The target was a MerR family regulatory protein from Candidatus Kryptonia.

Target sequence: MIYYIKDLALRLGVSRVTIINWEKRGFLKKPKRDKNNRRIYTDDDIREILSLVRETDYFKNLKKYRRNKKSNQTG

Starting binder: SEFTEEEEFIMHDVFMLIEREADSIEDALRAGLIEPEEVEGLLREAARRLARKIRRILRGYSLERVLEFLQEVDDSKYLQMLYRLVKEELRR

The predicted pose of the binder on its target:
């Protein structure tokens, strides 16, 4: 099954710009492109990226930030 | 990176706001709920709303650092257009 960067961003809870920055920094490999020059991801690509990103301290800290932000704003 | 983690997290939320607006307009266009001629006007209105919201979110942070974090996204022309329009509004 083929996914696009919007689908990956939704699964990670980050912006597409964030994913592109990770790609440019070499944290993520460059994906294949379709005929319209859109980034495409296979099921395997999605699984690999999710595993890599979710294990990082950066992603854990992002989740803490959002949890604290929601708590502060509901008051 | 030259940003703190908190600054980067704020930027992720800002960019998600921008992307949501562009996606909403693109989705409405695909669904036939708006005409192609309406898209630019709707993006400009969205950019004005976003700029006001972003200024409140970024109170105490440099707009130049925000603009440096922005980069070209090549998977949607509407997102690229909205990014440019938001940058214009923030510079006013």
């Amino acid at each position: 099954m083929i996914y696009y960067i919007k689908d990956l961003a939704l699964r990670l809870g980050v912006s597409r710009v964030t994913i592109i920055n990770w790609e440019k920094r070499g944290f993520l490999k460059k994906p294949k492109r379709d005929k319209n020059n859109r980034r495409i991801y296979t099921d395997d690509d999605i699984r690999e990226i999710l595993s890599l990103v979710r294990e990082t301290d950066y992603f854990k800290n992002l989740k803490k930030y959002r949890r604290n932000k929601k708590s502060n704003q509901t008051g | 990176s030259e940003f703190t983690e908190e600054e980067e997290f704020i930027m992720h939320d800002v960019f998600m706001l921008i992307e949501r607006e562009a996606d909403s307009i693109e989705d409405a266009l695909r669904a036939g709920l708006i005409e192609p001629e309406e898209v630019e006007g709707l993006l400009r209105e969205a950019a004005r709303r976003l700029a006001r919201k972003i200024r409140r979110i970024l109170r105490g942070y440099s707009l130049e650092r925000v603009l440096e974090f922005l980069q070209e996204v090549d998977d949607s022309k509407y997102l690229q257009m909205l990014y440019r329009l938001v940058k214009e509004e923030l510079r006013r």

All structures and binding outcomes described here were computed, not measured.

## Trial 1: F15N and D74P

Due to F15N and D74P, the predicted interaction was weaker than for the starting design. The binder lost an aromatic ring in helix 1 and exchanged a loop carboxylate for rigid proline. Neither design could be placed reliably on the target, so contacts could not explain the decline. The starting design remained the current lead.

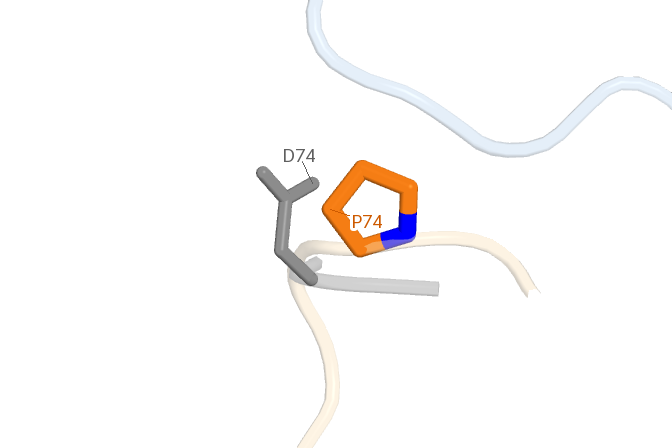
D74P with the old binder laid onto the new pose, the old side chain gray and the new one orange; target residues, blue elsewhere, were too distant to draw. The close-ups each come from a single predicted structure, whose polar contacts are dashed; the text goes by what most predictions agree on, which may be fewer bonds.

## Trial 2: F69R, V73A and D74N

The model indicated that F69R, V73A and D74N weakened binding. Together they put a positive charge in binder helix 3, shortened one loop side chain and neutralized its neighbor. The binding geometry was again uncertain, leaving no structural explanation, and the replacements were dropped.

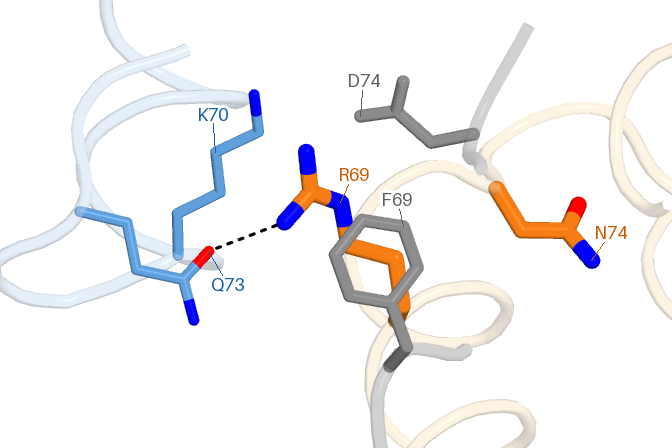
D74N and F69R with target Lys70 and Gln73, the old binder laid onto the new pose.

## Trial 3: E8F and H12D

Predicted affinity with E8F and H12D showed a large improvement over the current lead, and binder helix 1 now had a defined place on the target. The new Phe8 packed against target Tyr58. The new Asp12 lay against target Val14, hydrogen-bonded to Thr18 and to the backbone and side chain of Ser15, and formed a salt bridge with Arg66.

An aromatic ring suits a tyrosine neighbor, and a short carboxylate suits hydrogen-bond donors beside a positive charge. Either could have driven the gain, and both were carried forward.

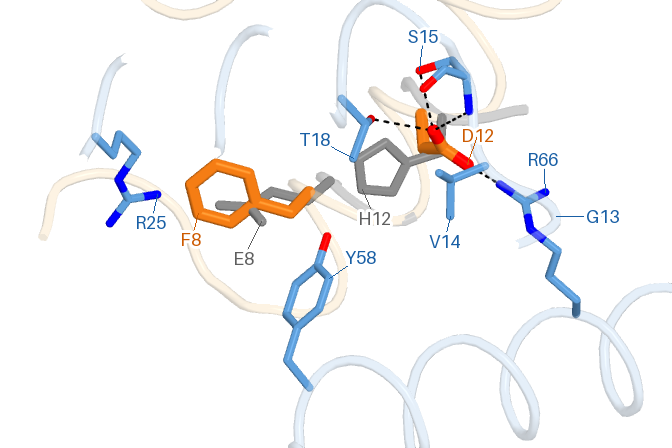
H12D and E8F with target Val14, Ser15, Thr18, Tyr58 and Arg66.

## Trial 4: F9Q and F15E

The modeled complex suggested that F9Q and F15E greatly loosened binding relative to the current lead. In helix 1, binder Phe9 had nestled among target Tyr58, Asn61, Leu62 and Tyr65, while binder Phe15 had rested on target Val17. The variant had no dependable placement and was discarded. Polar glutamine probably filled the ring's space poorly, although the new charge at binder position 15 may also have mattered.

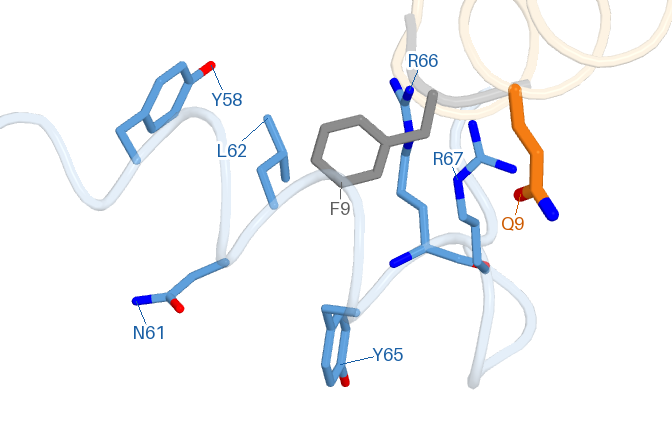
F9Q with target Tyr58, Asn61, Leu62 and Tyr65.

## Trial 5: F9V and M16K

The F9V and M16K variant showed far poorer predicted binding and was not kept. Valine is hydrophobic, but it has less reach than binder Phe9 and is less suited to a helix. Lysine added charge where binder Met16 had packed against target Val14 and Ser15. With the new geometry unresolved, either replacement could have been responsible.

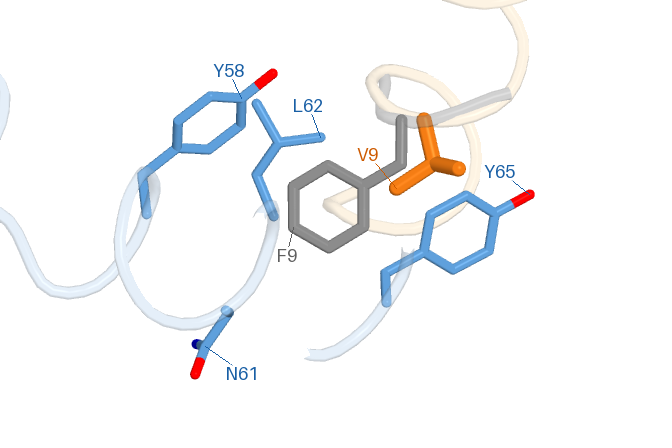
F9V laid onto the earlier design's pose, with target Tyr58, Asn61, Leu62 and Tyr65.

## Trial 6: D13H, F15Y and D74N

Due to D13H, F15Y and D74N, the computed interaction was severely undermined. Binder Asp13 in helix 1 had formed a salt bridge with target Lys69, and binder Asp74 had paired with target Arg33 and Arg39. Both charges were removed, and the ring beside target Val17 gained a hydroxyl. Weaker attraction to a basic surface was plausible, but no reliable complex emerged to show it. The current lead stood.

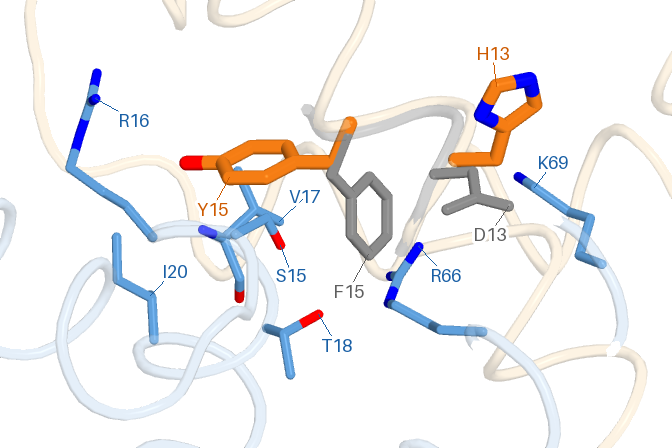
F15Y and D13H laid onto the earlier design's pose, with target Val17, Arg66 and Lys69.

## Trial 7: D13W, F15T and D74L

According to the model, D13W, F15T and D74L greatly weakened the interface. The same binder aspartates became hydrophobic residues incapable of salt bridges, while threonine offered target Val17 less surface. The variant's position was uncertain, and it was rejected. This second decline was consistent with a need for negative charge near target Lys69, though neither trial isolated it.

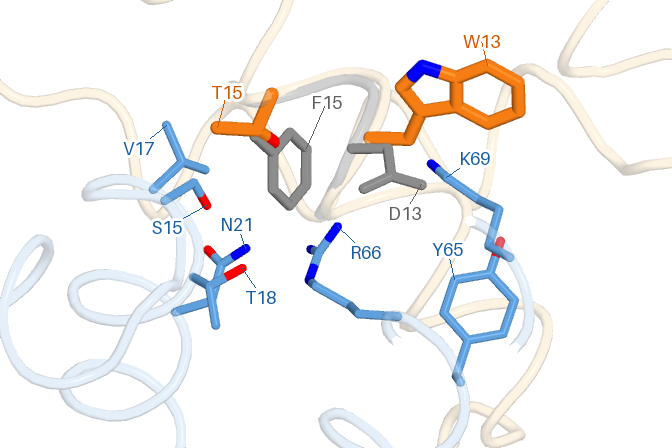
F15T and D13W laid onto the earlier design's pose, with target Val17, Tyr65 and Lys69.

## Trial 8: E5M, D12N and D74P

Predicted affinity with E5M, D12N and D74P showed no real departure from the current lead, which was retained. In helix 1, binder Met5 still touched target Asn61 but lacked glutamate's hydrogen bond to it and its packing with Tyr58. Binder Asn12 preserved the hydrogen bonds to target Ser15 and Thr18 but, being neutral, lost the Arg66 salt bridge.

Binder Pro74 traded the loop's salt bridges for packing against target Arg16 and Ile20, and binder Phe8 gained contact with target Thr18, Asn21 and Trp22. The added packing may have offset the polar losses.

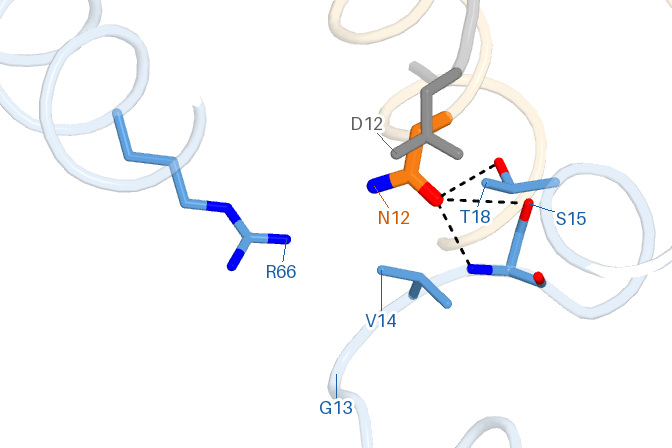
D12N with target Val14, Ser15, Thr18 and Arg66.

## Trial 9: F9T and E19I

Modeling suggested that F9T and E19I made binding far looser than in the current lead. Binder Glu19 in helix 1 had formed a salt bridge with target Arg16 and hydrogen bonds to the backbone of Arg16 and Val17. An isoleucine side chain can do neither, and threonine removed the binder's Phe9 ring as well. Both losses were plausible causes. The variant had no trustworthy orientation and was set aside.

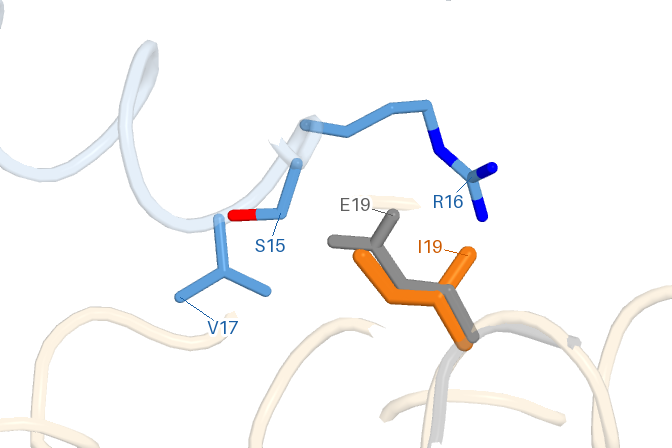
E19I laid onto the earlier design's pose, with target Ser15, Arg16 and Val17.

## Trial 10: M11Q, M16Q and V66K

The M11Q, M16Q and V66K variant showed better predicted binding and became the current lead. Binder Gln16 kept methionine's packing against target Val14 and Ser15, and its amide added a hydrogen bond to the backbone of target Gly13. Binder positions 11 in helix 1 and 66 in helix 3 made no consistent target contact before or after.

Elsewhere, binder Ile10 reached target Tyr65 and binder Phe15 reached target Ser15, so the new hydrogen bond was only one possible contributor. Binder Asp74 lost its salt bridges to target Arg33 and Arg39, suggesting that they were dispensable.

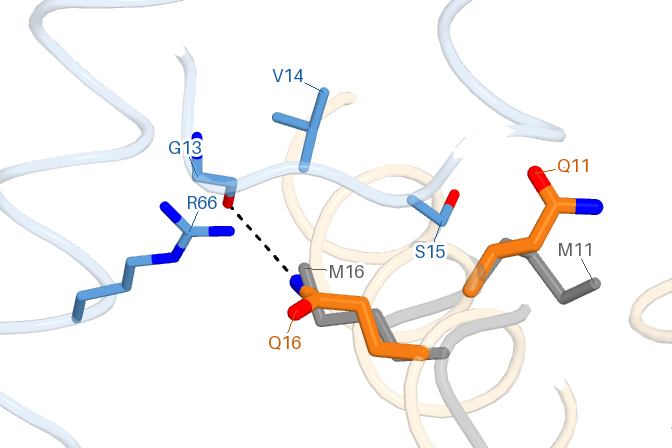
M16Q and M11Q with target Gly13, Val14, Ser15 and Arg66.

## Trial 11: E19Y and L79E

Due to E19Y and L79E, the predicted interaction was sharply undermined. Bulky, neutral tyrosine replaced the binder carboxylate that had engaged target Arg16 and the adjoining backbone. Binder Leu79 in helix 4 had only grazed that arginine, so losing Glu19 seemed the likelier cause, although the variant could not be positioned with confidence. Neither replacement was kept.

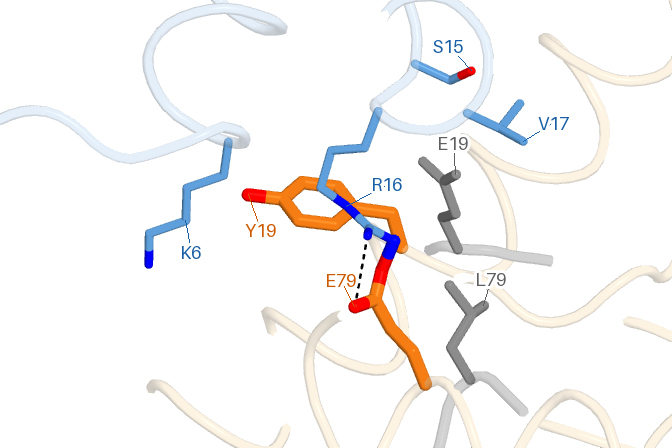
E19Y and L79E with target Lys6, Ser15, Arg16 and Val17.

## Trial 12: E5D, E6L and D12S

The model indicated that E5D, E6L and D12S left the interface much weaker. In helix 1, binder Glu5 had contacted target Tyr58 and Asn61, and binder Glu6 had lain against target Tyr65. One was shortened and the other made nonpolar. Serine probably lacked the reach and charge with which binder Asp12 had linked target Ser15, Thr18 and Arg66. No clear binding mode emerged, and the current lead stayed.

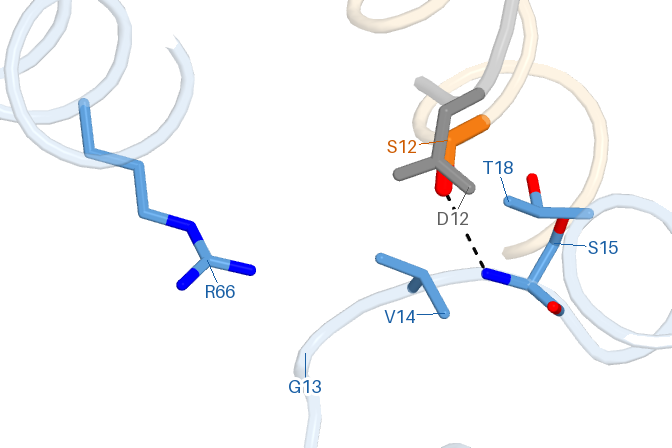
D12S with target Val14, Ser15, Thr18 and Arg66.

## Trial 13: D12E and D13E

Computed affinity with D12E and D13E showed a large decline from the current lead. Binder Glu12 retained the hydrogen bonds to target Ser15 and Thr18 but lost the Arg66 salt bridge. Binder Glu13 merely brushed target Tyr65 and Lys69, where aspartate had made a hydrogen bond and a salt bridge, respectively. Packing also disappeared between binder Glu5 and target Tyr58, and between binder Ile10 and target Tyr65.

Each replacement preserved charge and added just one methylene group, so side-chain length appeared to matter at one or both positions. The pair was dropped.

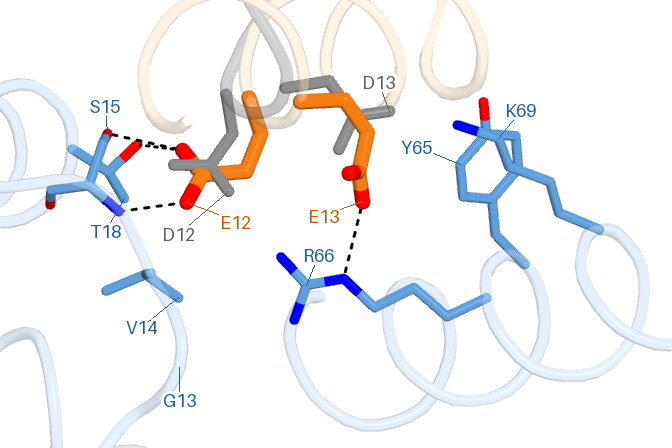
D12E and D13E with target Ser15, Thr18, Tyr65, Arg66 and Lys69.

## Trial 14: E19Q, D23S and Y83R

The modeled complex suggested that E19Q, D23S and Y83R greatly loosened binding. Binder Glu19 and Asp23, a turn apart on helix 1, had both paired with target Arg16, and Asp23 also with target Lys6. Binder Tyr83 in helix 4 had made only glancing contact with target Val17. Removing two acids and adding arginine probably suited this basic patch poorly, though the resulting arrangement was uncertain. The current lead was unchanged.

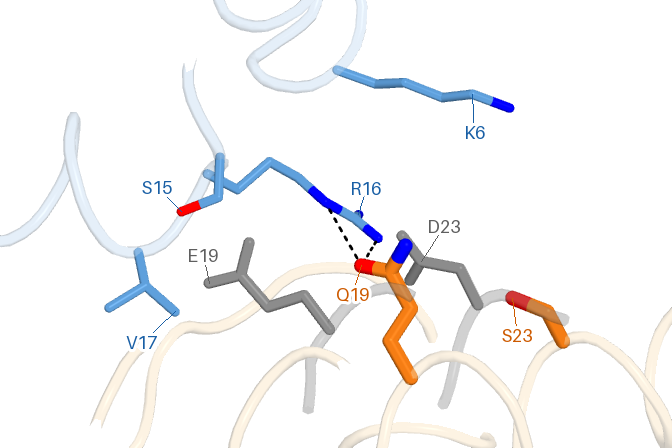
E19Q and D23S with target Lys6, Ser15, Arg16 and Val17.

## Trial 15: Q16S and D23Q

The Q16S and D23Q variant showed much poorer computed binding and was discarded. Serine was probably too short to reproduce the contacts of binder Gln16 with target Gly13, Val14 and Ser15. Neutral glutamine at binder position 23 could not form salt bridges with target Lys6 or Arg16. No reliable structure was available to support either explanation.

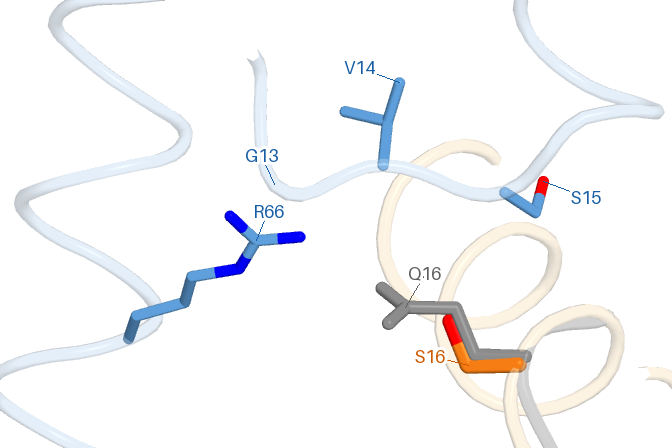
Q16S laid onto the earlier design's pose, with target Gly13, Val14, Ser15 and Arg66.

## Trial 16: F15Q and V73A

Due to F15Q and V73A, the predicted interaction was reinforced, and both were carried forward. Binder Gln15 still packed against target Val17, though no longer against Ser15. In the binder's loop, Ala73 only skimmed target Val17 and Ile20, where valine had packed. Binder Gln71 gained contact with target Val17, while binder Asp23 lost its salt bridge to target Lys6.

Smaller side chains may have let the loop settle differently, but these contact changes, mostly losses, did not readily explain the gain.

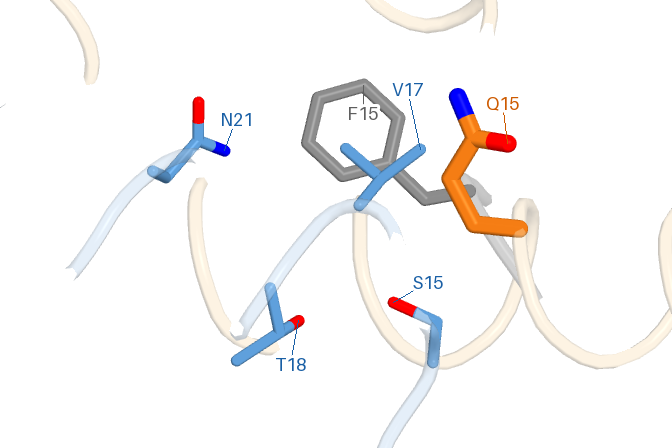
F15Q with target Ser15, Val17, Thr18 and Asn21.

## Trial 17: E6K and D12N

According to the model, E6K and D12N weakened the interface. Binder Lys6 still lay against target Tyr65, and binder Asn12 again kept its hydrogen bonds without the salt bridge to target Arg66. The bridge between binder Glu19 and target Arg16 also vanished. Unlike in trial 8, no new packing appeared, and the charge reversal may have added a penalty near a basic surface. The variant was not adopted.

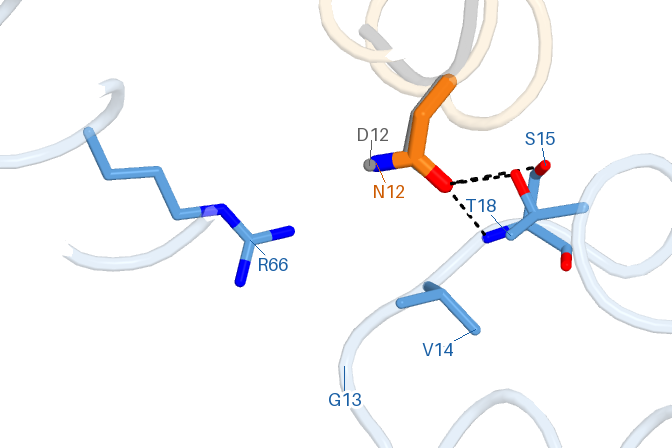
D12N with target Gly13, Val14, Ser15, Thr18 and Arg66.

## Trial 18: F8K and F9V

Predicted affinity with F8K and F9V fell far below that of the current lead. Binder Phe8 had packed against target Arg25 and Tyr58, whereas lysine placed a like charge near that arginine. Binder Val9 touched target Leu62, Tyr65 and Arg66 but no longer reached Tyr58 or Asn61.

Binder Glu5 also lost its hold on target Asn61, and binder Asp13 lost its hydrogen bond to target Tyr65 while gaining a salt bridge with Arg66. Repulsion and lost packing probably outweighed that gain, and the pair was rejected.

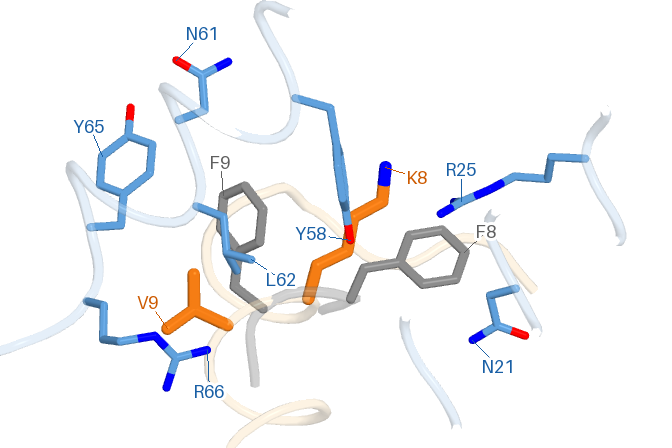
F9V and F8K with target Arg25, Tyr58, Asn61, Leu62, Tyr65 and Arg66.

## What the predictions favored

The best design overall came from trial 16 and carried E8F, M11Q, H12D, F15Q, M16Q, V66K and V73A. Its predicted binding was far better than the starting design's, and its interface was modeled with confidence.

Final binder: SEFTEEEFFIQDDVQQLIEREADSIEDALRAGLIEPEEVEGLLREAARRLARKIRRILRGYSLERKLEFLQEADDSKYLQMLYRLVKEELRR

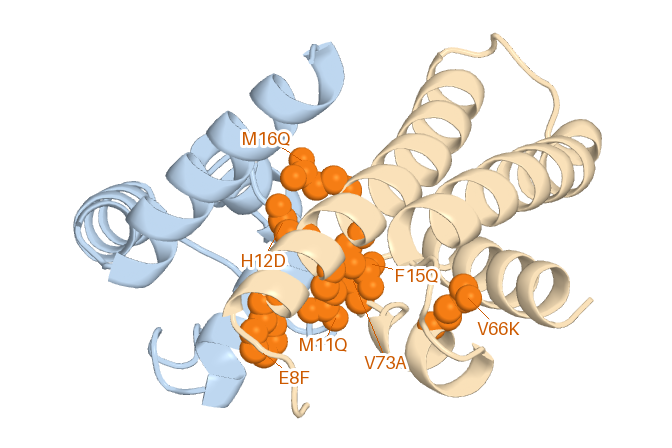
The whole final complex, with the target pale blue, the binder pale orange and side chains that differed from the start as orange spheres.

The predictions favored an interface carried mainly by binder helix 1. Near its start, they preferred aromatic rings at positions 8 and 9, the first against target Arg25 and Tyr58, the second among target Tyr58, Asn61, Leu62 and Tyr65.

Farther along, they favored acids. Short aspartates suited binder position 12, facing target Ser15, Thr18 and Arg66, and position 13, facing target Tyr65 and Lys69. Binder Glu19 engaged target Arg16 and the adjoining backbone. Binder Asp23 and Asp75 also paired with that arginine, and binder Asp27 with target Lys6. Glutamine suited binder positions 15 and 16, packing against target Val17 and against Val14 and Ser15, respectively, while binder Gln11 and Gln71 hydrogen-bonded to target Asn21.

The predictions disfavored variants with smaller or polar residues at binder position 9, lysine at 6, 8 or 16, longer acids at 12 and 13 together, or no negative charge at 13, 19 or 23. Because every trial combined replacements, these preferences remained inferences from groups of changes.